# Changing a minibinder for a Vibrionaceae carrier domain-containing protein

The target is a carrier domain-containing protein from Vibrionaceae.

Target sequence: MFSVIVEIISKIKNDPSLIKIATPESHLIEDLNLDSLDIIDFLLELEVAFDLKFDFDKIDFSMMESIHALQAFIEQEKERSATA

Starting binder: SPEELEREILIQKIIFIFSLIEALVIRLGEVPEDIAEKVEEFGKRVESIEDLSMEELEKLYPSQQSVFEILYEAARAQ

Folding the sequences together gives this model.
């Protein structure tokens, strides 16, 4: 999951160096410099990559705090979709 | 104080979701007039966010969430 997430971010930012720089602790906004347009593209790409439709109640700034936090959010959304 | 922290968290949520709403408007290029009017009102409220009561903040955020969902679903369909 981590490598897929970082590949998507690298593509959106058009910055292949992010594959080497990003860690599970990287903050998506402060460390990886996603702006609001990047975040929208990122959310849409994640839905395609993981075959999900995100619950909008749960999209907030806390999921941007680290790639680890984002992975936890995606796993929660996968579980919700599987039991729907 | 716990009350000040709760207010600050809600303010950050309002600012964050508004930035995403603006991004969605840019991405979509054109939105229904009633949605555009709501987005303009959100912008005015955010500009004066320090002046809003907790009651006003608690009404604003669900309105923003409704508009965000509509715009995000429109973007997903493209």
């Amino acid at each position: 999951m981590f490598s897929v997430i970082v590949e998507i971010i690298s593509k959106i930012k058009n910055d292949p160096s992010l594959i080497k720089i990003a860690t599970p602790e990287s903050h998506l906004i402060e460390d990886l410099n996603l702006d609001s347009l990047d975040i929208i593209d990122f959310l849409l790409e994640l839905e395609v990559a993981f075959d999900l439709k995100f619950d909008f109640d749960k999209i907030d700034f806390s999921m941007m705090e680290s790639i680890h936090a984002l992975q936890a959010f995606i796993e929660q959304e996968k579980e919700r979709s599987a039991t729907a | 104080s716990p009350e000040e922290l709760e207010r600050e968290i809600l303010i950050q949520k309002i600012i964050f979701i508004f930035s995403l709403i603006e991004a969605l408007v840019i991405r979509l290029g054109e939105v229904p007039e009633d949605i555009a009017e709501k987005v303009e009102e959100f912008g005015k409220r955010v500009e004066s966010i320090e002046d809003l009561s907790m009651e006003e903040l608690e009404k604003l955020y669900p309105s923003q969430q409704s508009v965000f969902e509509i715009l995000y679903e429109a973007a997903r369909a493209q």

All structures and effects on binding here are computed estimates, and none has been tested by experiment.

1. Q12M, F16Y and Q65Y together sharply weaken predicted affinity. In the starting design, our first parent, binder Q12 and F16 on helix 1 rest against target F61, with F16 also meeting D60. Binder Q65 on helix 3 just grazes target D57. The variant cannot be placed reliably on the target, so its contacts cannot tell us which change is responsible.

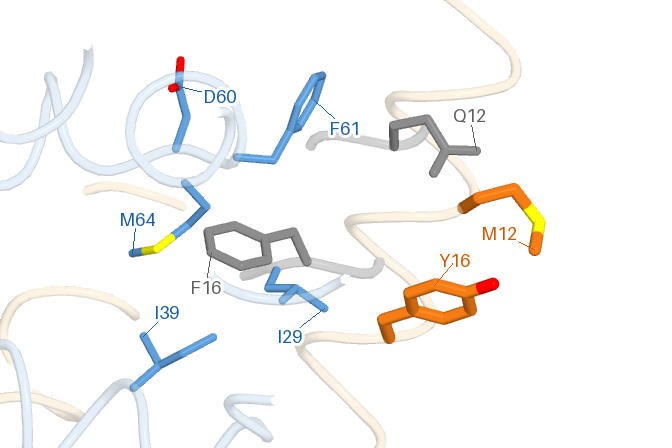
F16Y and Q12M overlaid on the parent's pose near target D60, F61 and M64, with old side chains gray, new ones orange and target residues blue. The close-ups each come from a single predicted structure, whose polar contacts are dashed; the description keeps to bonds found in a majority of the models.

2. If K13F, S19P and R27D are applied, predicted binding goes down steeply. Binder R27 forms a salt bridge with target D41, whereas D27 sets a negative charge beside it, a likely source of repulsion. Binder F13 loses the contact K13 has with target F61. Proline at 19 still skims target S36, but lacks a backbone NH and may strain helix 1.

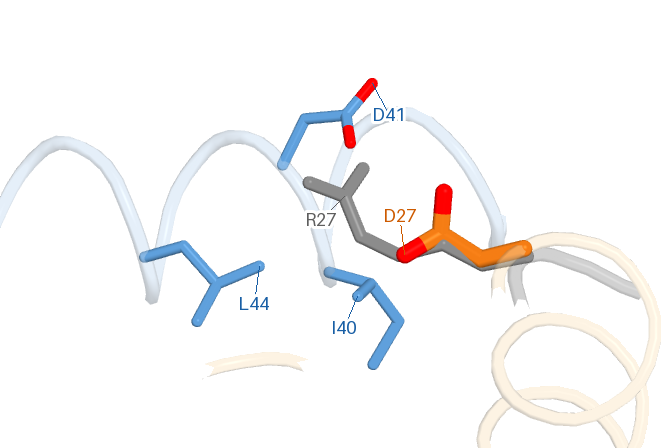
R27D beside target I40, D41 and L44.

3. Swap in I9L and E69R, and the model gives a much weaker binder. In the parent, I9 only brushes target F61, while E69 on helix 3 lies against target F56. No dependable bound arrangement emerges for the variant, and the old contacts do not explain so large a drop.

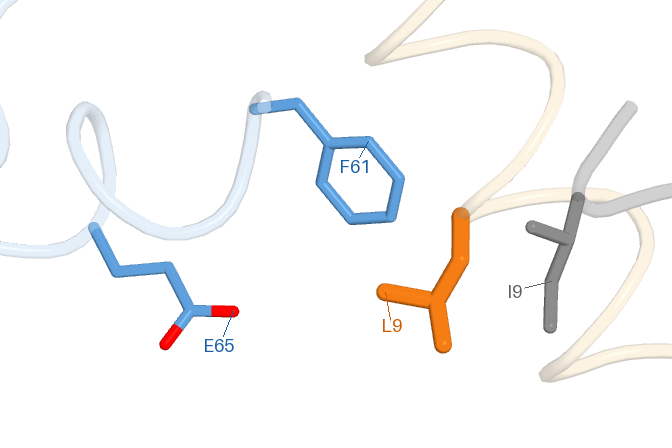
I9L near target F61 and E65.

4. With R27G, E69F and R76Y, predicted affinity is badly compromised. The changes remove the arginines that pair with target D41 and E47, and put a bulky ring where binder E69 meets target F56. Giving up those salt bridges is a plausible cause, though the modeled complex is too uncertain to confirm it.

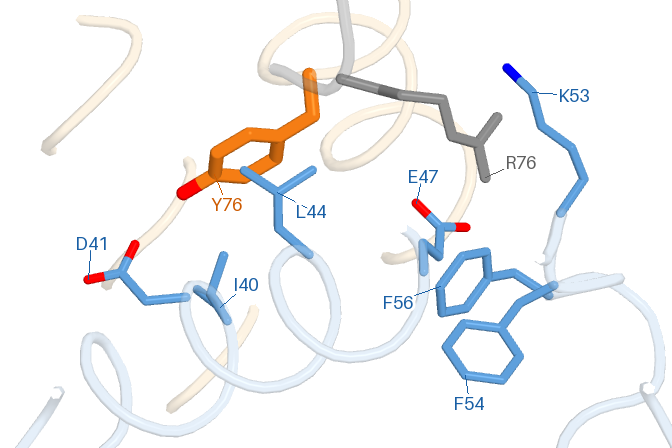
R76Y with target E47, K53 and their neighbors.

5. What Q12K and I17L do is boost predicted binding. Binder K12 leans on target F61 as the glutamine did, and neither side chain at 17 holds a lasting target contact. The differences appear elsewhere: binder K13 gains a salt bridge to target D60, while binder L20 and R27 slip away from target S36 and L44, respectively. Extra positive charge may suit this acidic target, but neither change is tested alone. This variant becomes the parent.

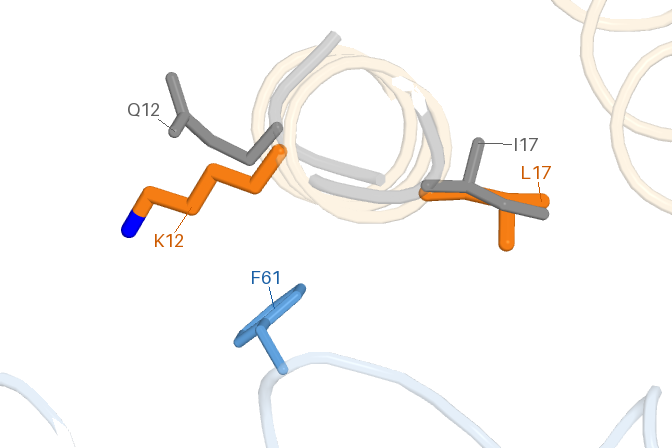
Q12K and I17L with target F61.

6. R27K, F68G and E69R improve predicted affinity. Binder K27 keeps the salt bridge to target D41 and adds contact with I40. Binder R69 stays against target F56 and pairs with D57, an acid that glutamate could not complement. Glycine at 68 gives up nearly all of the phenylalanine's contact with target F56 and I59, yet binder L17 and L24 now reach F56.

Removing the ring may let target F56 settle between the binder's helices, though credit belongs to the changes as a group. E69R also appears in step 3, so its effect seems to depend on its company. This variant is the new parent.

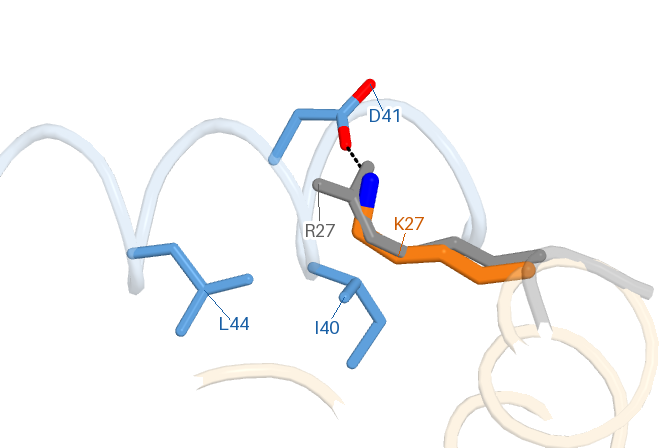
R27K beside target I40, D41 and L44.

7. Apply K12L, F16M and Y72S, and expected binding falls a long way. In the parent, binder K12 touches target F61, F16 meets D60, F61 and M64, and Y72 spreads across L43, L44, E47 and F56. Serine is too small to cover that patch, and methionine lacks a flat ring. Lost packing is a reasonable guess, as the model finds no trustworthy placement.

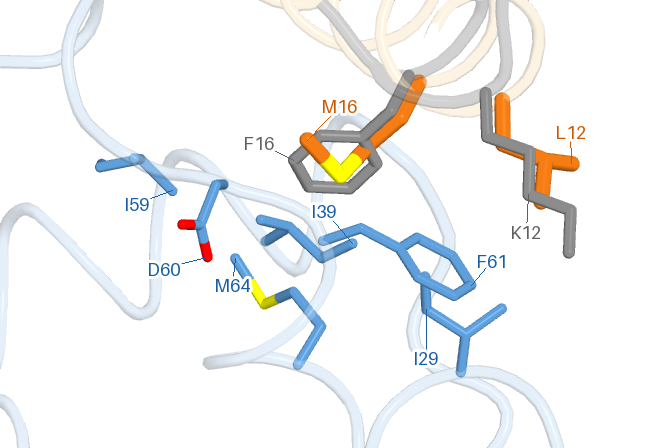
F16M and K12L near target D60, F61 and M64.

8. Swap in E6A and Y72F, and the design is predicted to bind much like the parent. Binder position 6 has no regular target contact either way. Binder F72 covers the same target residues as tyrosine, L43, L44, E47 and F56, but loses the hydrogen bond to E47. The ring therefore appears to matter more than its hydroxyl. The parent stays.

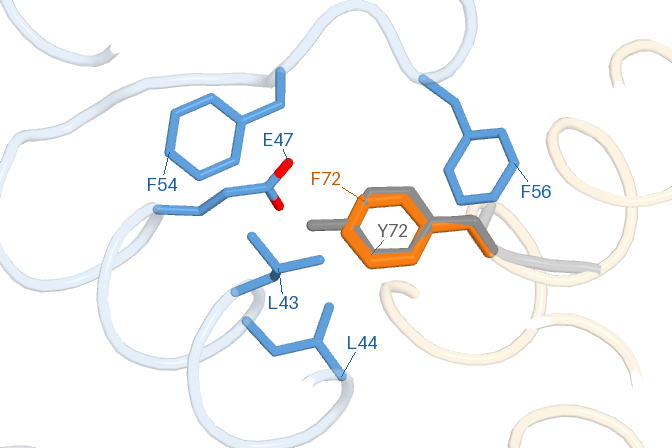
Y72F among target L43, L44, E47 and F56.

9. For Q65E, Y72F and R76K, modeled affinity is heavily compromised. Binder E65 loses glutamine's hydrogen bond to the backbone of target D57 and brings a negative charge to that acid. Binder K76 keeps the salt bridge to target E47 but leaves K53, while F72 keeps its packing. Elsewhere, the bridge from binder K13 to target D60 disappears. Since Y72F is tolerated in step 8, suspicion falls on the other changes or the combination.

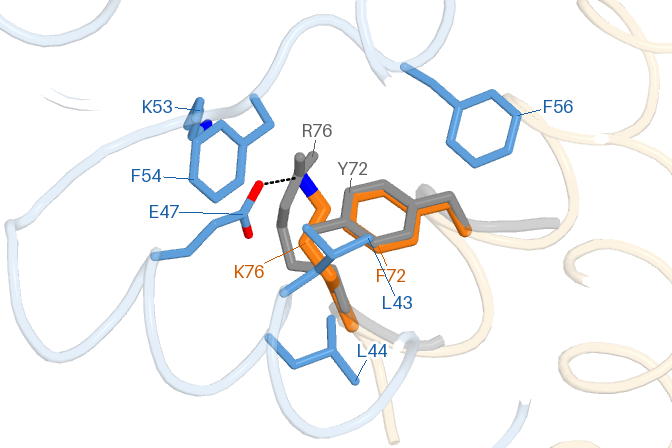
Y72F and R76K near target L44, E47, K53 and F56.

10. G68H, R69E and Y72F greatly reduce predicted binding. Binder E69 drops away from the target, losing arginine's contact with F56 and salt bridge to D57. Binder F72 trades target E47 for I40. Binder H68 now presses against target F56, while binder L17 and L24 lose touch with it. This partly reverses step 6, and suggests that bulk at 68, an acid at 69, or both are unwelcome here.

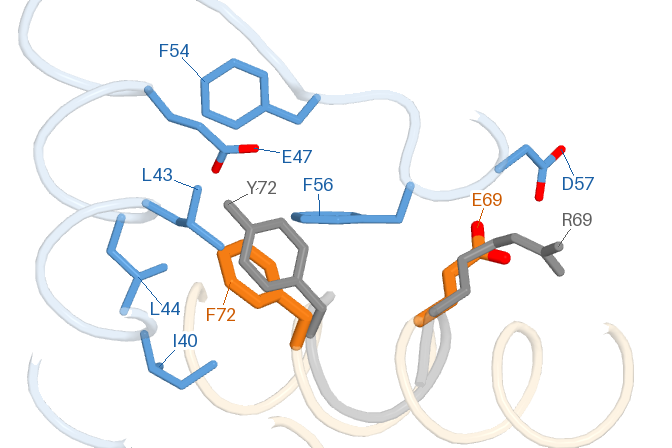
Y72F and R69E near target L43, L44, F56 and D57.

11. With L20F, K27Y and Y72I, predicted affinity weakens drastically. Binder F20 leaves target S36 and extends to L43 and F56. Binder Y27 lies along target I40 and L44 but cannot form lysine's salt bridge to D41. Of the patch tyrosine covered, binder I72 retains only target F56. The new hydrophobic contacts apparently fail to make up for the lost charge pairing and ring.

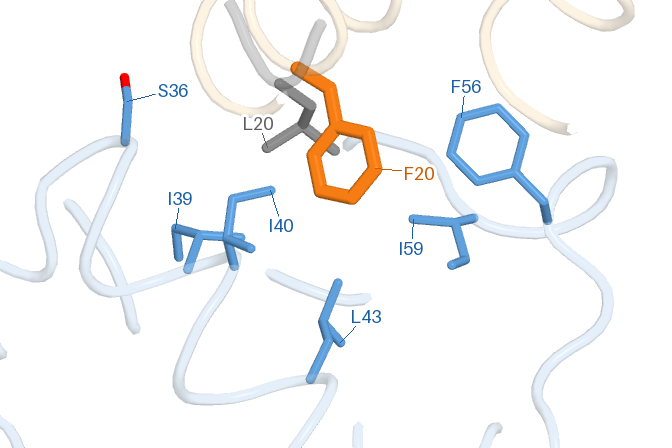
L20F among target I39, I40, L43 and F56.

12. If L24Q and R76D go in, binding is expected to drop sharply. In the parent, L24 nestles against target I40 and F56, hydrophobic partners poorly suited to glutamine. An aspartate at binder position 76 would face target E47, likely turning attraction into repulsion. Either could hurt, but the variant has no credible bound structure to check.

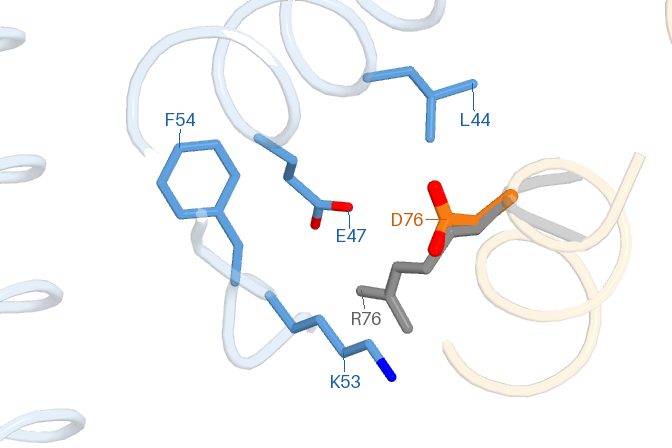
R76D overlaid on the parent's pose near target L44, E47 and K53.

13. Swap in A23L, R69G and R76L, and the prediction is a far weaker binder. The parent's small A23 sits close to target S36 and L37, where leucine may not fit. The other changes remove the binder's charged partners for target D57 and E47. These explanations remain guesses, because the model cannot settle on how the variant binds.

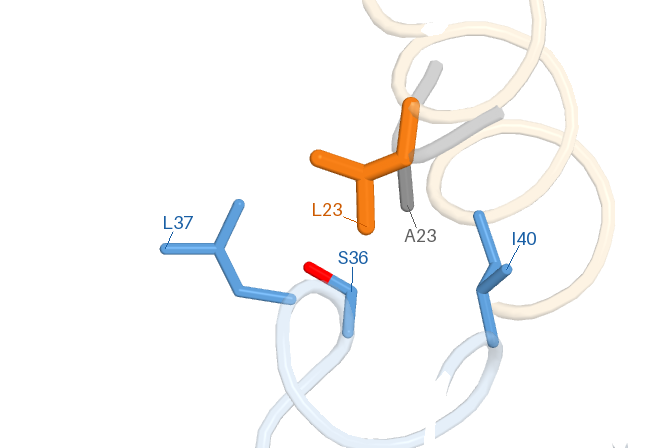
A23L near target S36, L37 and I40.

14. Predicted affinity for F16L and Q65I is severely compromised. Binder L16 keeps target F61 but no longer reaches D60 or M64, and neighboring K13 loses its bridge to D60. Binder I65 adds contact with target F56, but its side chain cannot hydrogen bond to the D57 backbone. New polar contacts elsewhere, including one from binder R69 to target D55, seem not to compensate.

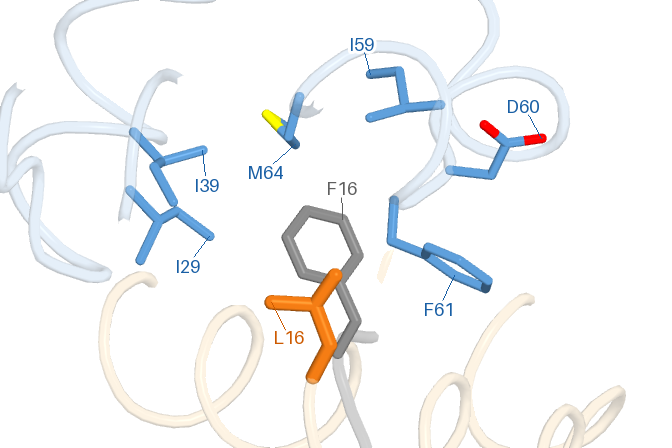
F16L near target D60, F61 and M64.

15. F16I and L20E cut predicted binding by a wide margin. Isoleucine replaces the broad ring that meets target D60, F61 and M64. Glutamate puts a charge where binder L20 rests on target S36, I39 and I40, and burying it against the isoleucines would probably be costly. The variant's position on the target is unresolved.

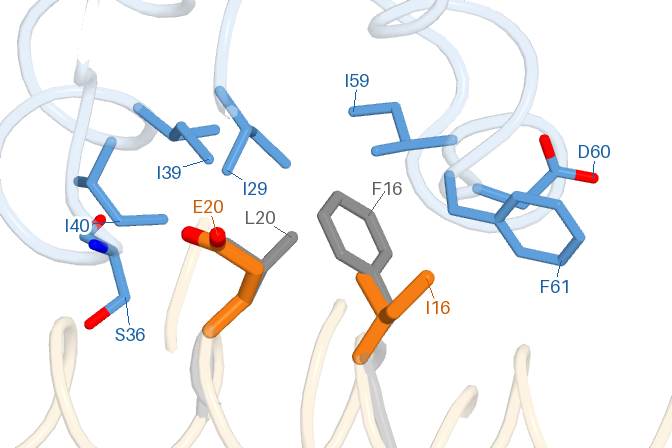
F16I and L20E overlaid on the parent's pose near target I39, I40, D60 and F61.

16. R69N and Y72I weaken predicted affinity, by a clear but more moderate amount. Binder N69 gives up the salt bridge to target D57 but hydrogen bonds to D55 and the F56 backbone. Binder I72 holds target L44 and F56 while losing L43 and E47. As in step 11, isoleucine covers less than the ring does, and the new hydrogen bonds may only partly offset the losses.

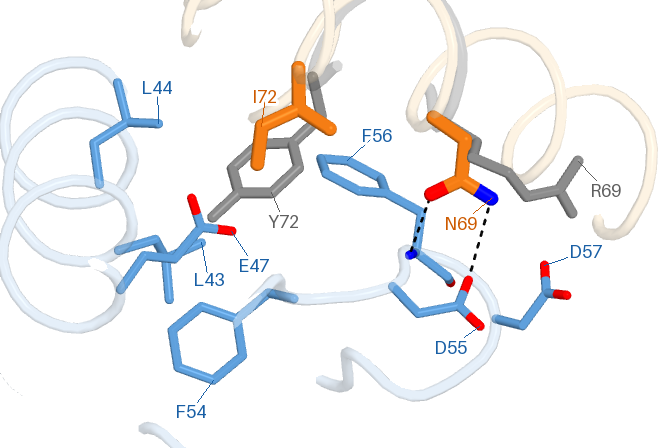
Y72I and R69N near target L44, D55, F56 and D57.

17. Apply F16I, A23Q and G68A, and modeled binding goes down heavily. The binder again loses its ring beside target F61, while larger side chains enter at 23, by target S36 and L37, and at 68, by target F56. Crowding and lost packing are both possible, but no convincing complex is available to separate them.

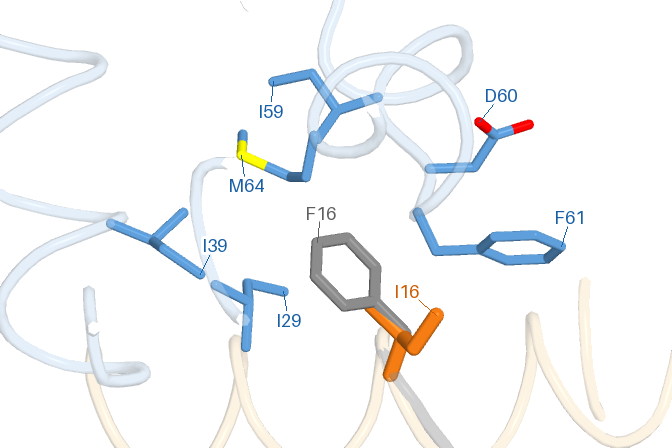
F16I overlaid on the parent's pose near target D60, F61 and M64.

The best design overall comes from step 6 and carries Q12K, I17L, R27K, F68G and E69R. It is predicted to bind far better than the starting binder, with a confidently modeled interface.

Final binder: SPEELEREILIKKIIFLFSLIEALVIKLGEVPEDIAEKVEEFGKRVESIEDLSMEELEKLYPSQQSVGRILYEAARAQ

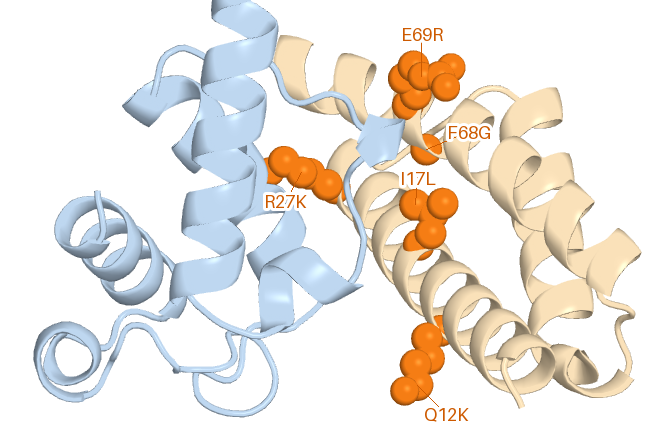
The final complex, with the target pale blue, the binder pale orange and side chains that differ from the start as orange spheres.

So what does this target want? The predictions favor a hydrophobic center edged with positive charges. On binder helix 1, that means F16 against target F61 and M64, L20 against I39 and I40, and L17 and L24 reaching F56. Small A23 and hydrophobic I26 sit by target L37. On helix 3, the models favor an aromatic ring at 72, either tyrosine or phenylalanine, and glycine at 68, which may leave room for target F56.

Around that center, binder K13, K27, R69 and R76 pair with target D60, D41, D57 and E47, respectively. Binder K12 rests on target F61, and binder Q65 hydrogen bonds to the target's D57 backbone.

The predictions argue against acids facing the target's acids, polar side chains at binder positions 20 and 24, extra bulk at 23 or 68, and losing the rings at 16 or 72. Every step combines changes, so these are patterns across designs, and the contribution of any single residue remains an inference.